# Mutating a nanobody against ParE toxin

The target is the ParE toxin of the type II toxin-antitoxin system parDE from Bacillota.

Target sequence: MAYNLIITDRADEMIDEKVNYLLIKFKNQQAASHLLNGISVLYDRMEDNPFQFPDSKDPYLLKRGYKEAYISDMDYKMVFRIDGDDLYVVGLFHDLEDYASKVME

Starting nanobody (VHH), numbered sequentially along the chain: QVQLVESGGGLVQPGGSLRLSCAASGFSSMLYTMNWYRQVPGQGLEWVTSIDYLGTATYADSVKGRFTVSRDNPKSTVSLQMNSLKPEDTGVYYCMARHVLRGDIQHWGQGTQVTVSS

Backbone model:
């Protein structure tokens, strides 16, 4: 089944913020490029088979059908859910963030 | 609303210089590759230069060594310095932003006229 991948405006803003942090504050072009490439790979895998990814480990998000996709070799994950034929990417989070409250806002 | 507004076009003699500017509003993301295209009379749309979010620039062979693109991410602007202008450079110059993760997301400016004539 093909899914329509939808990246929310909030998710795009979170991605921009994380990349900006790596480029400007951390001054690490390689990490920023790795993160962007990792996201691109996850988008392709989500469109291909979103069920390969685990359900959220957060009990509140689990109950609402959210899944998590981790960026290879980095401490970042994307949070998404499936709604019919649509797949909504709702955020990009560092492992240390309190991401459940941010998703539900 | 996402908008790109070009400025700095005008009439200039061969060998002269112009500096084009592209002001972006309605989005703050550095996650766009910024491009300059031109529509030369009697020809289709021609790619001129690109500058990625890291500041790495590439150029069409016809403008290498004469044109320099730069971006100022805090000000959301892109500039194109055009030196040693030729009549062949005459055209409408467009700024275009392409999202690095979703390349189908593109934003175009309205264009600015550059005329190189004696």
């Amino acid at each position: 089944m093909a899914y329509n991948l939808i990246i929310t405006d909030r998710a795009d803003e979170m991605i921009d913020e994380k990349v900006n942090y790596l480029l400007i504050k951390f001054k690490n072009q390689q990490a920023a490029s790795h993160l962007l490439n990792g996201i691109s790979v996850l988008y392709d895998r989500m469109e291909d088979n979103p069920f390969q990814f685990p359900d959220s480990k957060d009990p509140y998000l689990l109950k609402r059908g959210y899944k998590e996709a981790y960026i290879s070799d980095m401490d970042y994950k994307m949070v998404f859910r499936i709604d019919g034929d649509d797949l909504y990417v709702v955020g990009l989070f560092h492992d240390l963030e309190d991401y459940a409250s941010k998703v539900m806002e | 609303q996402v908008q790109l507004v070009e400025s700095g076009g005008g009439l200039v003699q061969p060998g002269g210089s112009l500096r084009l500017s592209c002001a972006a509003s309605g989005f703050s993301s550095m996650l766009y590759t910024m491009n300059w295209y031109r529509q030369v009379p009697g020809q289709g749309l021609e790619w001129v230069t690109s500058i990625d979010y890291l500041g790495t620039a590439t150029y069409a062979d016809s403008v290498k060594g004469r044109f320099t693109v730069s971006r100022d991410n805090p000000k959301s602007t892109v500039s194109l310095q055009m030196n040693s202008l030729k009549p062949e450079d005459t055209g409408v110059y467009y700024c275009m932003a392409r999202h690095v993760l979703r390349g189908d997301i593109q934003h175009w400016g309205q264009g600015t006229q550059v005329t190189v004539s004696s």

None of these binders has been made or tested; all structures and binding effects are computed predictions.

## Trial 1: L31→V and Y53→Q

Q: Do L31→V and Y53→Q make the nanobody bind ParE better?

A: No, it is predicted to bind worse than its parent, the starting design. Binder L31, in CDR1, lies against target I15, D16, V19 and L36, while binder Y53, in CDR2, covers target L23 and L36. The variant cannot be placed reliably. A shorter valine and a polar glutamine may cover this largely hydrophobic surface poorly, though their effects cannot be separated.

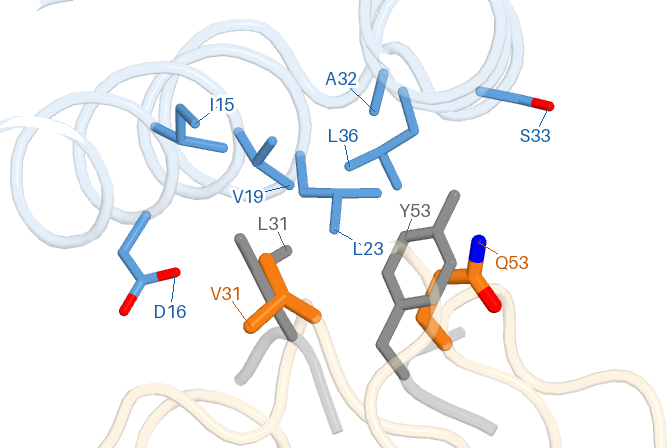
L31→V and Y53→Q near target I15, V19, L23 and L36, with old side chains in gray, new ones in orange and target residues in blue. Throughout, dashed lines are the polar contacts of just the one model drawn; the discussion ignores those that don't recur across predictions.

## Trial 2: L31→H

Q: I'm worried L31→H might wreck binding. Should I be?

A: Yes, binding is predicted to worsen sharply. No dependable pose emerges once histidine replaces the binder's leucine among target I15, D16, V19 and L36. Its rigid, polar ring probably suits these mostly aliphatic neighbours badly. The parent keeps L31.

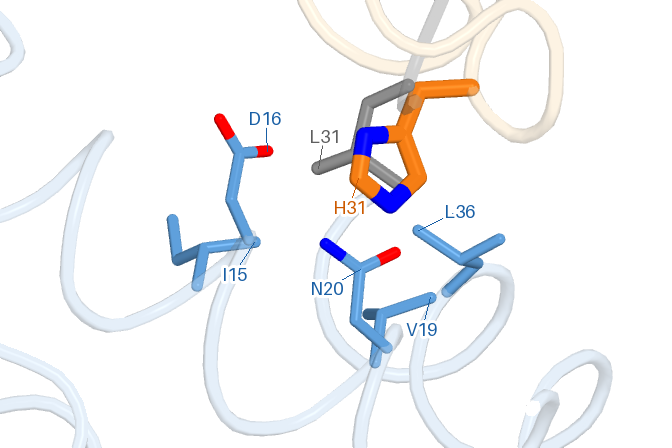
L31→H beside target I15, D16, V19, N20 and L36.

## Trial 3: S29→D, L54→K and R102→P

Q: Do S29→D, L54→K and R102→P cost us anything in binding?

A: Yes, a great deal of predicted binding is lost. In the parent, CDR1's S29 meets target D16, CDR2's L54 meets target L23 and Q29, and CDR3's R102 rests on target Y43. The variant's placement is uncertain. Aspartate could repel target D16, lysine brings charge toward a leucine, and proline removes a long side chain while constraining the loop. Any could contribute, and none is kept.

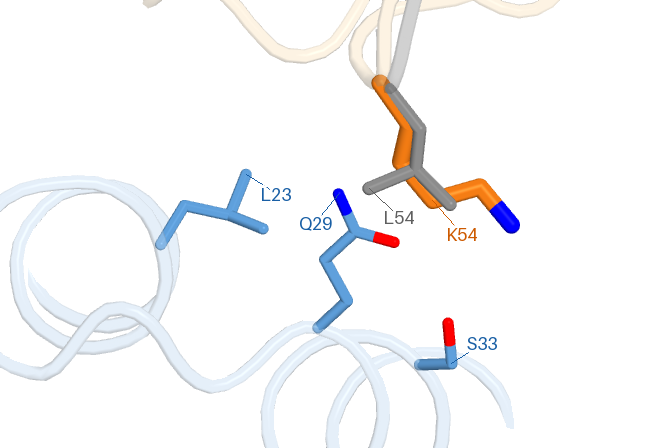
L54→K near target L23, Q29 and S33, with the variant laid onto the parent's pose.

## Trial 4: S29→L, Y53→R and R102→K

Q: Do S29→L, Y53→R and R102→K strengthen the binder's hold?

A: No, modelled binding gets far weaker, leaving no trustworthy view of the new contacts. Arginine puts a charge where binder Y53 covers target L23 and L36, a plausible penalty. But leucine also adds bulk beside target D16, and lysine lacks the flat guanidinium group that may suit target Y43. The parent stands.

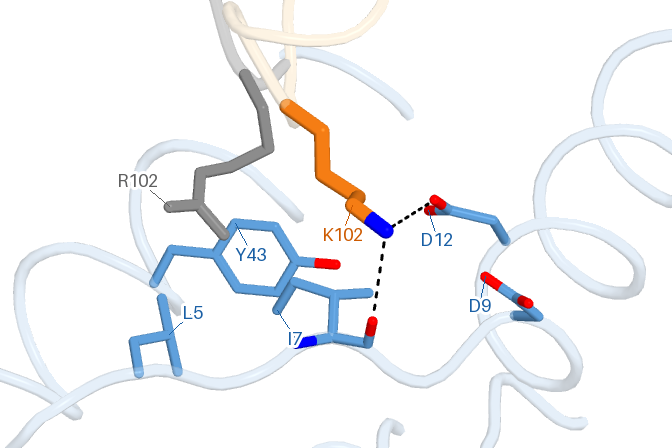
R102→K with target L5, I7, D9, D12 and Y43.

## Trial 5: S29→P, Y53→F and R102→Y

Q: Does combining S29→P, Y53→F and R102→Y improve binding, or is it a liability?

A: It's a predicted liability, and is dropped. Phenylalanine retains the ring that meets target L23 and L36 but lacks the hydroxyl. Proline restricts CDR1 near target D16, and tyrosine removes a positive charge near target Y43. With the bound arrangement unresolved, the cause remains open.

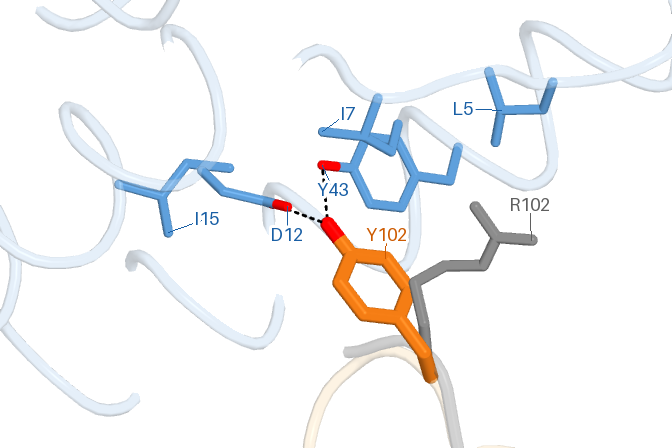
R102→Y with target L5, I7, D12, I15 and Y43.

## Trial 6: M30→L

Q: Is the M30→L variant a poorer binder than the parent?

A: No, it is predicted to be about equivalent. Binder M30, in CDR1, touches target N20 and I24, whereas leucine reaches only N20. Both side chains are hydrophobic, and methionine's extra reach appears to matter little. The starting design remains the parent.

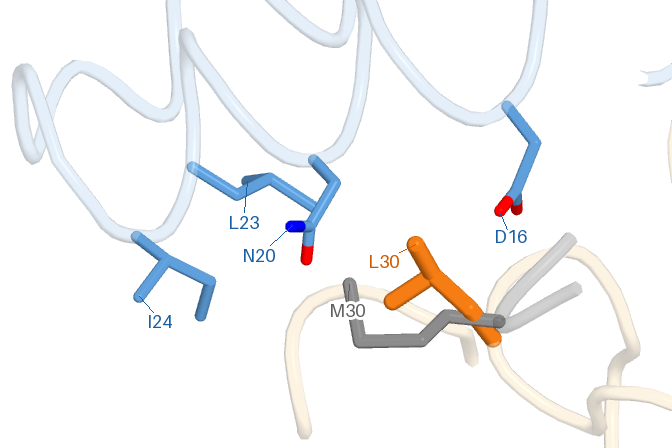
M30→L beside target D16, N20, L23 and I24.

## Trial 7: L54→P

Q: Does L54→P make the nanobody bind better?

A: No, it is expected to bind worse. Binder L54 leans against target L23 and Q29, and the proline variant finds no convincing pose. Proline offers less reach and may distort CDR2 right beside binder Y53. Leucine stays.

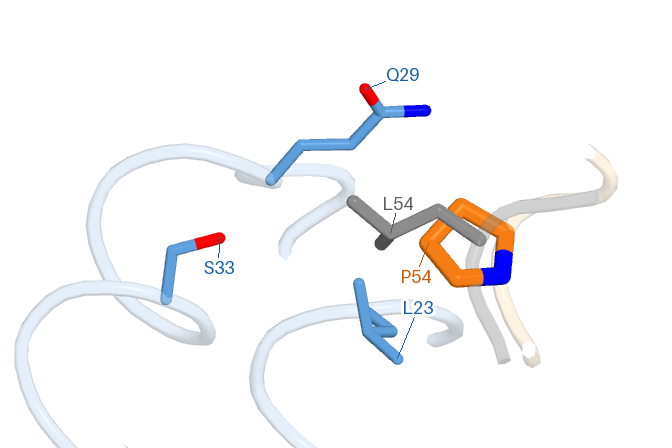
L54→P near target L23, Q29 and S33, with the variant superimposed on the parent's pose.

## Trial 8: S28→T, Y53→D and L101→R

Q: Should I worry that S28→T, Y53→D and L101→R might wreck binding?

A: Yes, binding is predicted to worsen greatly. Binder S28, in CDR1, only grazes target D16, but binder Y53 covers target L23 and L36, and CDR3's L101 nestles among target I15, L36, I39 and S40. The variant has no reliable placement. Bringing charges onto both hydrophobic patches is a likely explanation, though no mutation is isolated. All are discarded.

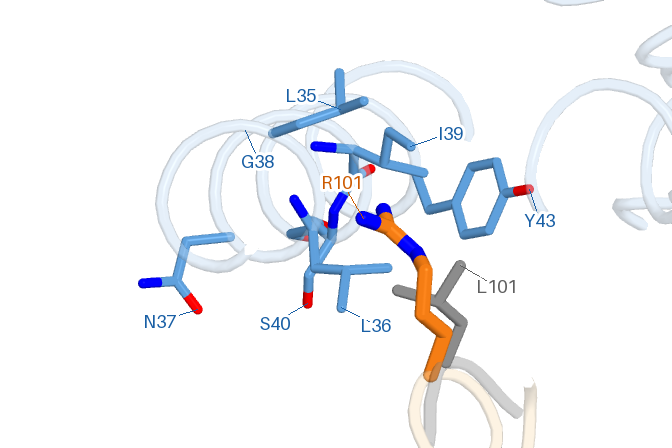
L101→R near target L36, I39, S40 and Y43, with the variant laid onto the parent's pose.

## Trial 9: M30→L, G55→L and V100→I

Q: Do M30→L, G55→L and V100→I cost us any binding?

A: No, the design gains predicted binding and becomes the new parent. Binder L30 meets target V19 and N20, where methionine meets N20 and I24. In CDR3, I100 keeps valine's contact with target L36 using a larger hydrophobic side chain. CDR2 position 55 makes no lasting target contact before or after, and binder L101 loses touch with target I15.

Since M30→L alone is neutral, the gain probably involves the other mutations or the combination. The contacts do not settle which.

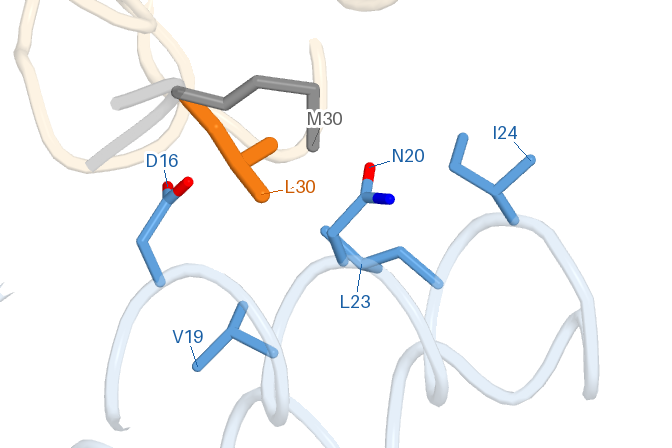
M30→L with target D16, V19, N20, L23 and I24.

## Trial 10: D104→E

Q: Does D104→E strengthen how the binder holds onto the target?

A: No, computed binding stays roughly where it is. Neither side chain at this CDR3 position engages ParE consistently, and glutamate preserves the negative charge while adding only a little length. The parent keeps D104.

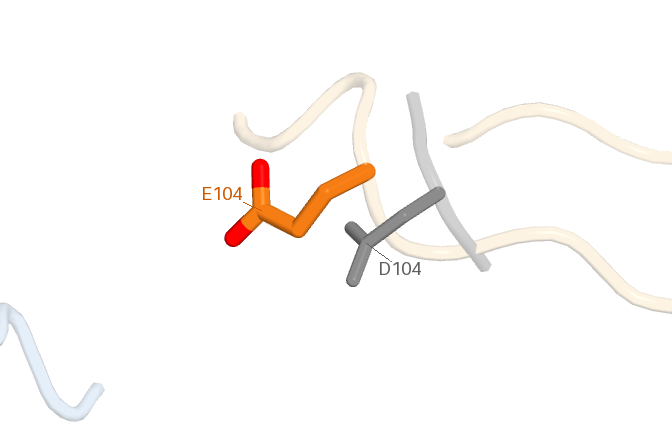
D104→E, with no target residue close enough to be drawn.

## Trial 11: S28→K and L54→T

Q: Do S28→K and L54→T improve binding, or are they a liability?

A: Together they are a predicted liability. In the current parent, S28 hydrogen-bonds to target D16. Lysine touches that aspartate but forms no salt bridge, despite its opposite charge. Binder T54 retains leucine's contact with target Q29, with less hydrophobic surface. Either the lost bond or the smaller side chain could explain the decline, and neither mutation is kept.

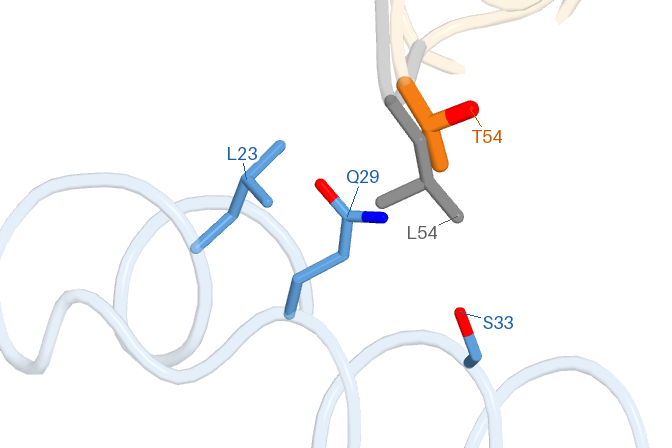
L54→T beside target L23, Q29 and S33.

## Trial 12: S28→P and L101→Q

Q: Is the variant with S28→P and L101→Q a poorer binder than the parent?

A: No, it is predicted to be a better binder, and both mutations carry forward. Binder P28 gives up serine's hydrogen bond but stays against target D16. Where binder L101 simply touches target L36, I39, S40 and Y43, glutamine hydrogen-bonds to S40 and the backbone of L36 while still lying against I39 and Y43. Its amide seems to satisfy polar groups that leucine can only cover.

Elsewhere, binder L31 gains contact with target D12, binder H99 hydrogen-bonds to that same aspartate, and binder R102 forms a salt bridge with target E47. This trial alone cannot divide the credit.

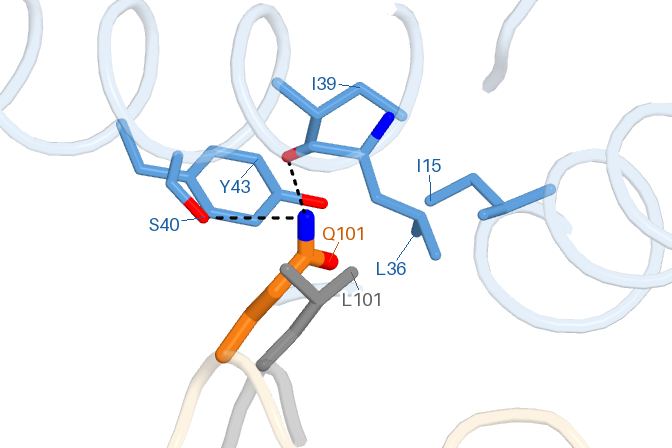
L101→Q among target I15, L36, I39, S40 and Y43.

## Trial 13: P28→T, L30→I and Y53→L

Q: Do P28→T, L30→I and Y53→L make the nanobody bind better?

A: No, it is predicted to bind far worse. The parent sets P28 against target D16, L30 against target V19 and N20, and Y53 against target L23 and L36. The variant's contacts cannot be assigned with confidence. Threonine and isoleucine branch near the backbone and might reshape CDR1, while leucine lacks tyrosine's broad ring. The parent is unchanged.

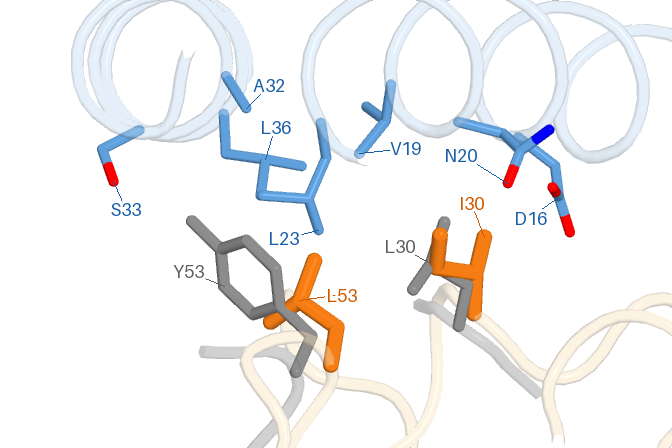
L30→I and Y53→L with target V19, N20, L23 and L36.

## Trial 14: Q101→L

Q: I'm worried Q101→L might hurt binding. Should I be?

A: Yes, binding is predicted to worsen. Leucine still contacts target L36, I39, S40 and Y43, but the hydrogen bonds to S40 and the L36 backbone disappear. A new bond from binder Y53 to target S33 apparently fails to compensate. This reversal isolates position 101 and supports a benefit from glutamine itself, so Q101 stays.

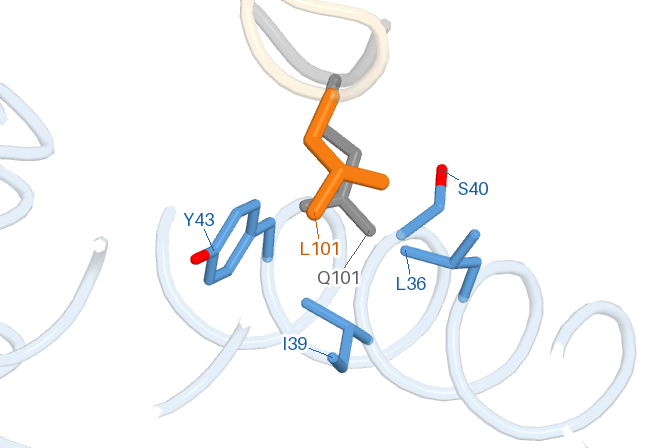
Q101→L with target L36, I39, S40 and Y43.

## Trial 15: P28→I

Q: Does P28→I cost us anything in binding?

A: Yes, predicted binding drops. Isoleucine does not maintain proline's contact with target D16. Instead, binder F27 touches that aspartate and the backbone of binder L30 hydrogen-bonds to it. This suggests a rearranged CDR1, with proline perhaps holding a more favorable shape. The parent keeps P28.

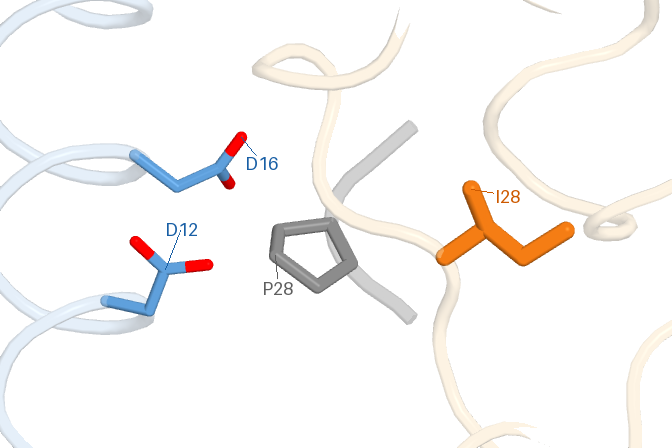
P28→I near target D12 and D16.

## Trial 16: S29→F

Q: Does S29→F strengthen the binder's hold on ParE?

A: Yes, it strengthens modelled binding and is kept. In this parent, S29 has no persistent target contact, and phenylalanine only brushes target D16. The contacts do not explain the gain, although the ring might influence how CDR1 settles.

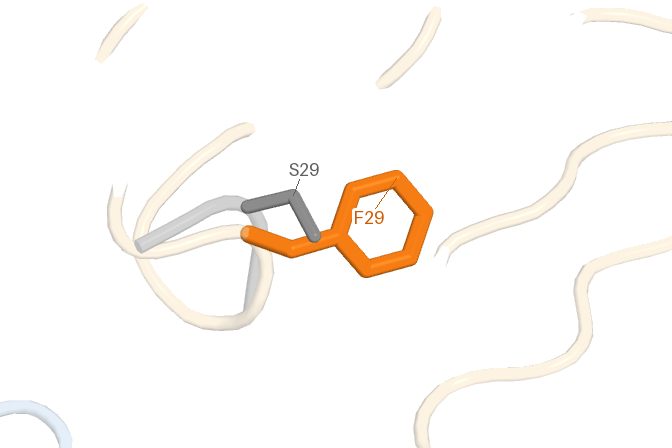
S29→F, with no target residue near enough to be drawn.

## The resulting design

The best design is that of trial 16, carrying S28→P, S29→F, M30→L, G55→L, V100→I and L101→Q. It is predicted to bind far better than the start, with moderate confidence in the modelled interface.

Final sequence: QVQLVESGGGLVQPGGSLRLSCAASGFPFLLYTMNWYRQVPGQGLEWVTSIDYLLTATYADSVKGRFTVSRDNPKSTVSLQMNSLKPEDTGVYYCMARHIQRGDIQHWGQGTQVTVSS

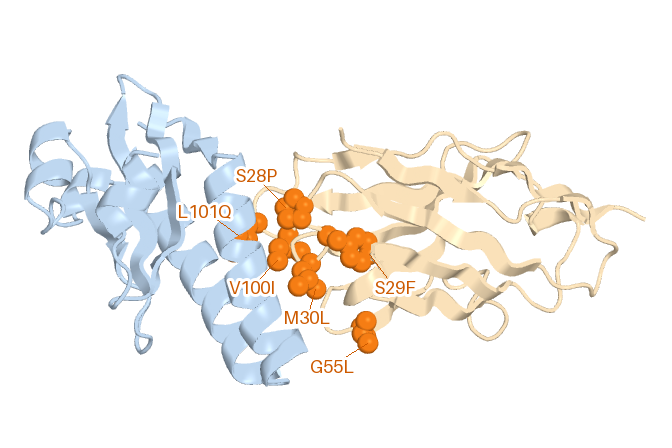
The whole final complex, with the target pale blue, the binder pale orange and side chains that differ from the start as orange spheres.

## What ParE wants from a binder

The predictions favor hydrophobic cover for ParE's helices: binder L31 against target I15, binder L30 against target V19, binder Y53 across target L23 and L36, and binder I100 on target L36. Leucine is also the favored residue tried at binder position 54, beside target Q29.

They also favor well-placed polar partners. The clearest is binder Q101, bonding to target S40 and the L36 backbone. Binder H99 bonds to target D12, while binder R102 pairs with target E47 and lies along target strand residues L5 and I7. In CDR1, proline at 28 and phenylalanine at 29 are preferred, possibly for loop shape.

The predictions argue against histidine at binder position 31, proline at 54, isoleucine at 28 and a return to leucine at 101. Every variant replacing binder Y53 or R102 also fares worse, as does every one adding charge at 53, 54 or 101, but these all carry other mutations, so those warnings are less certain.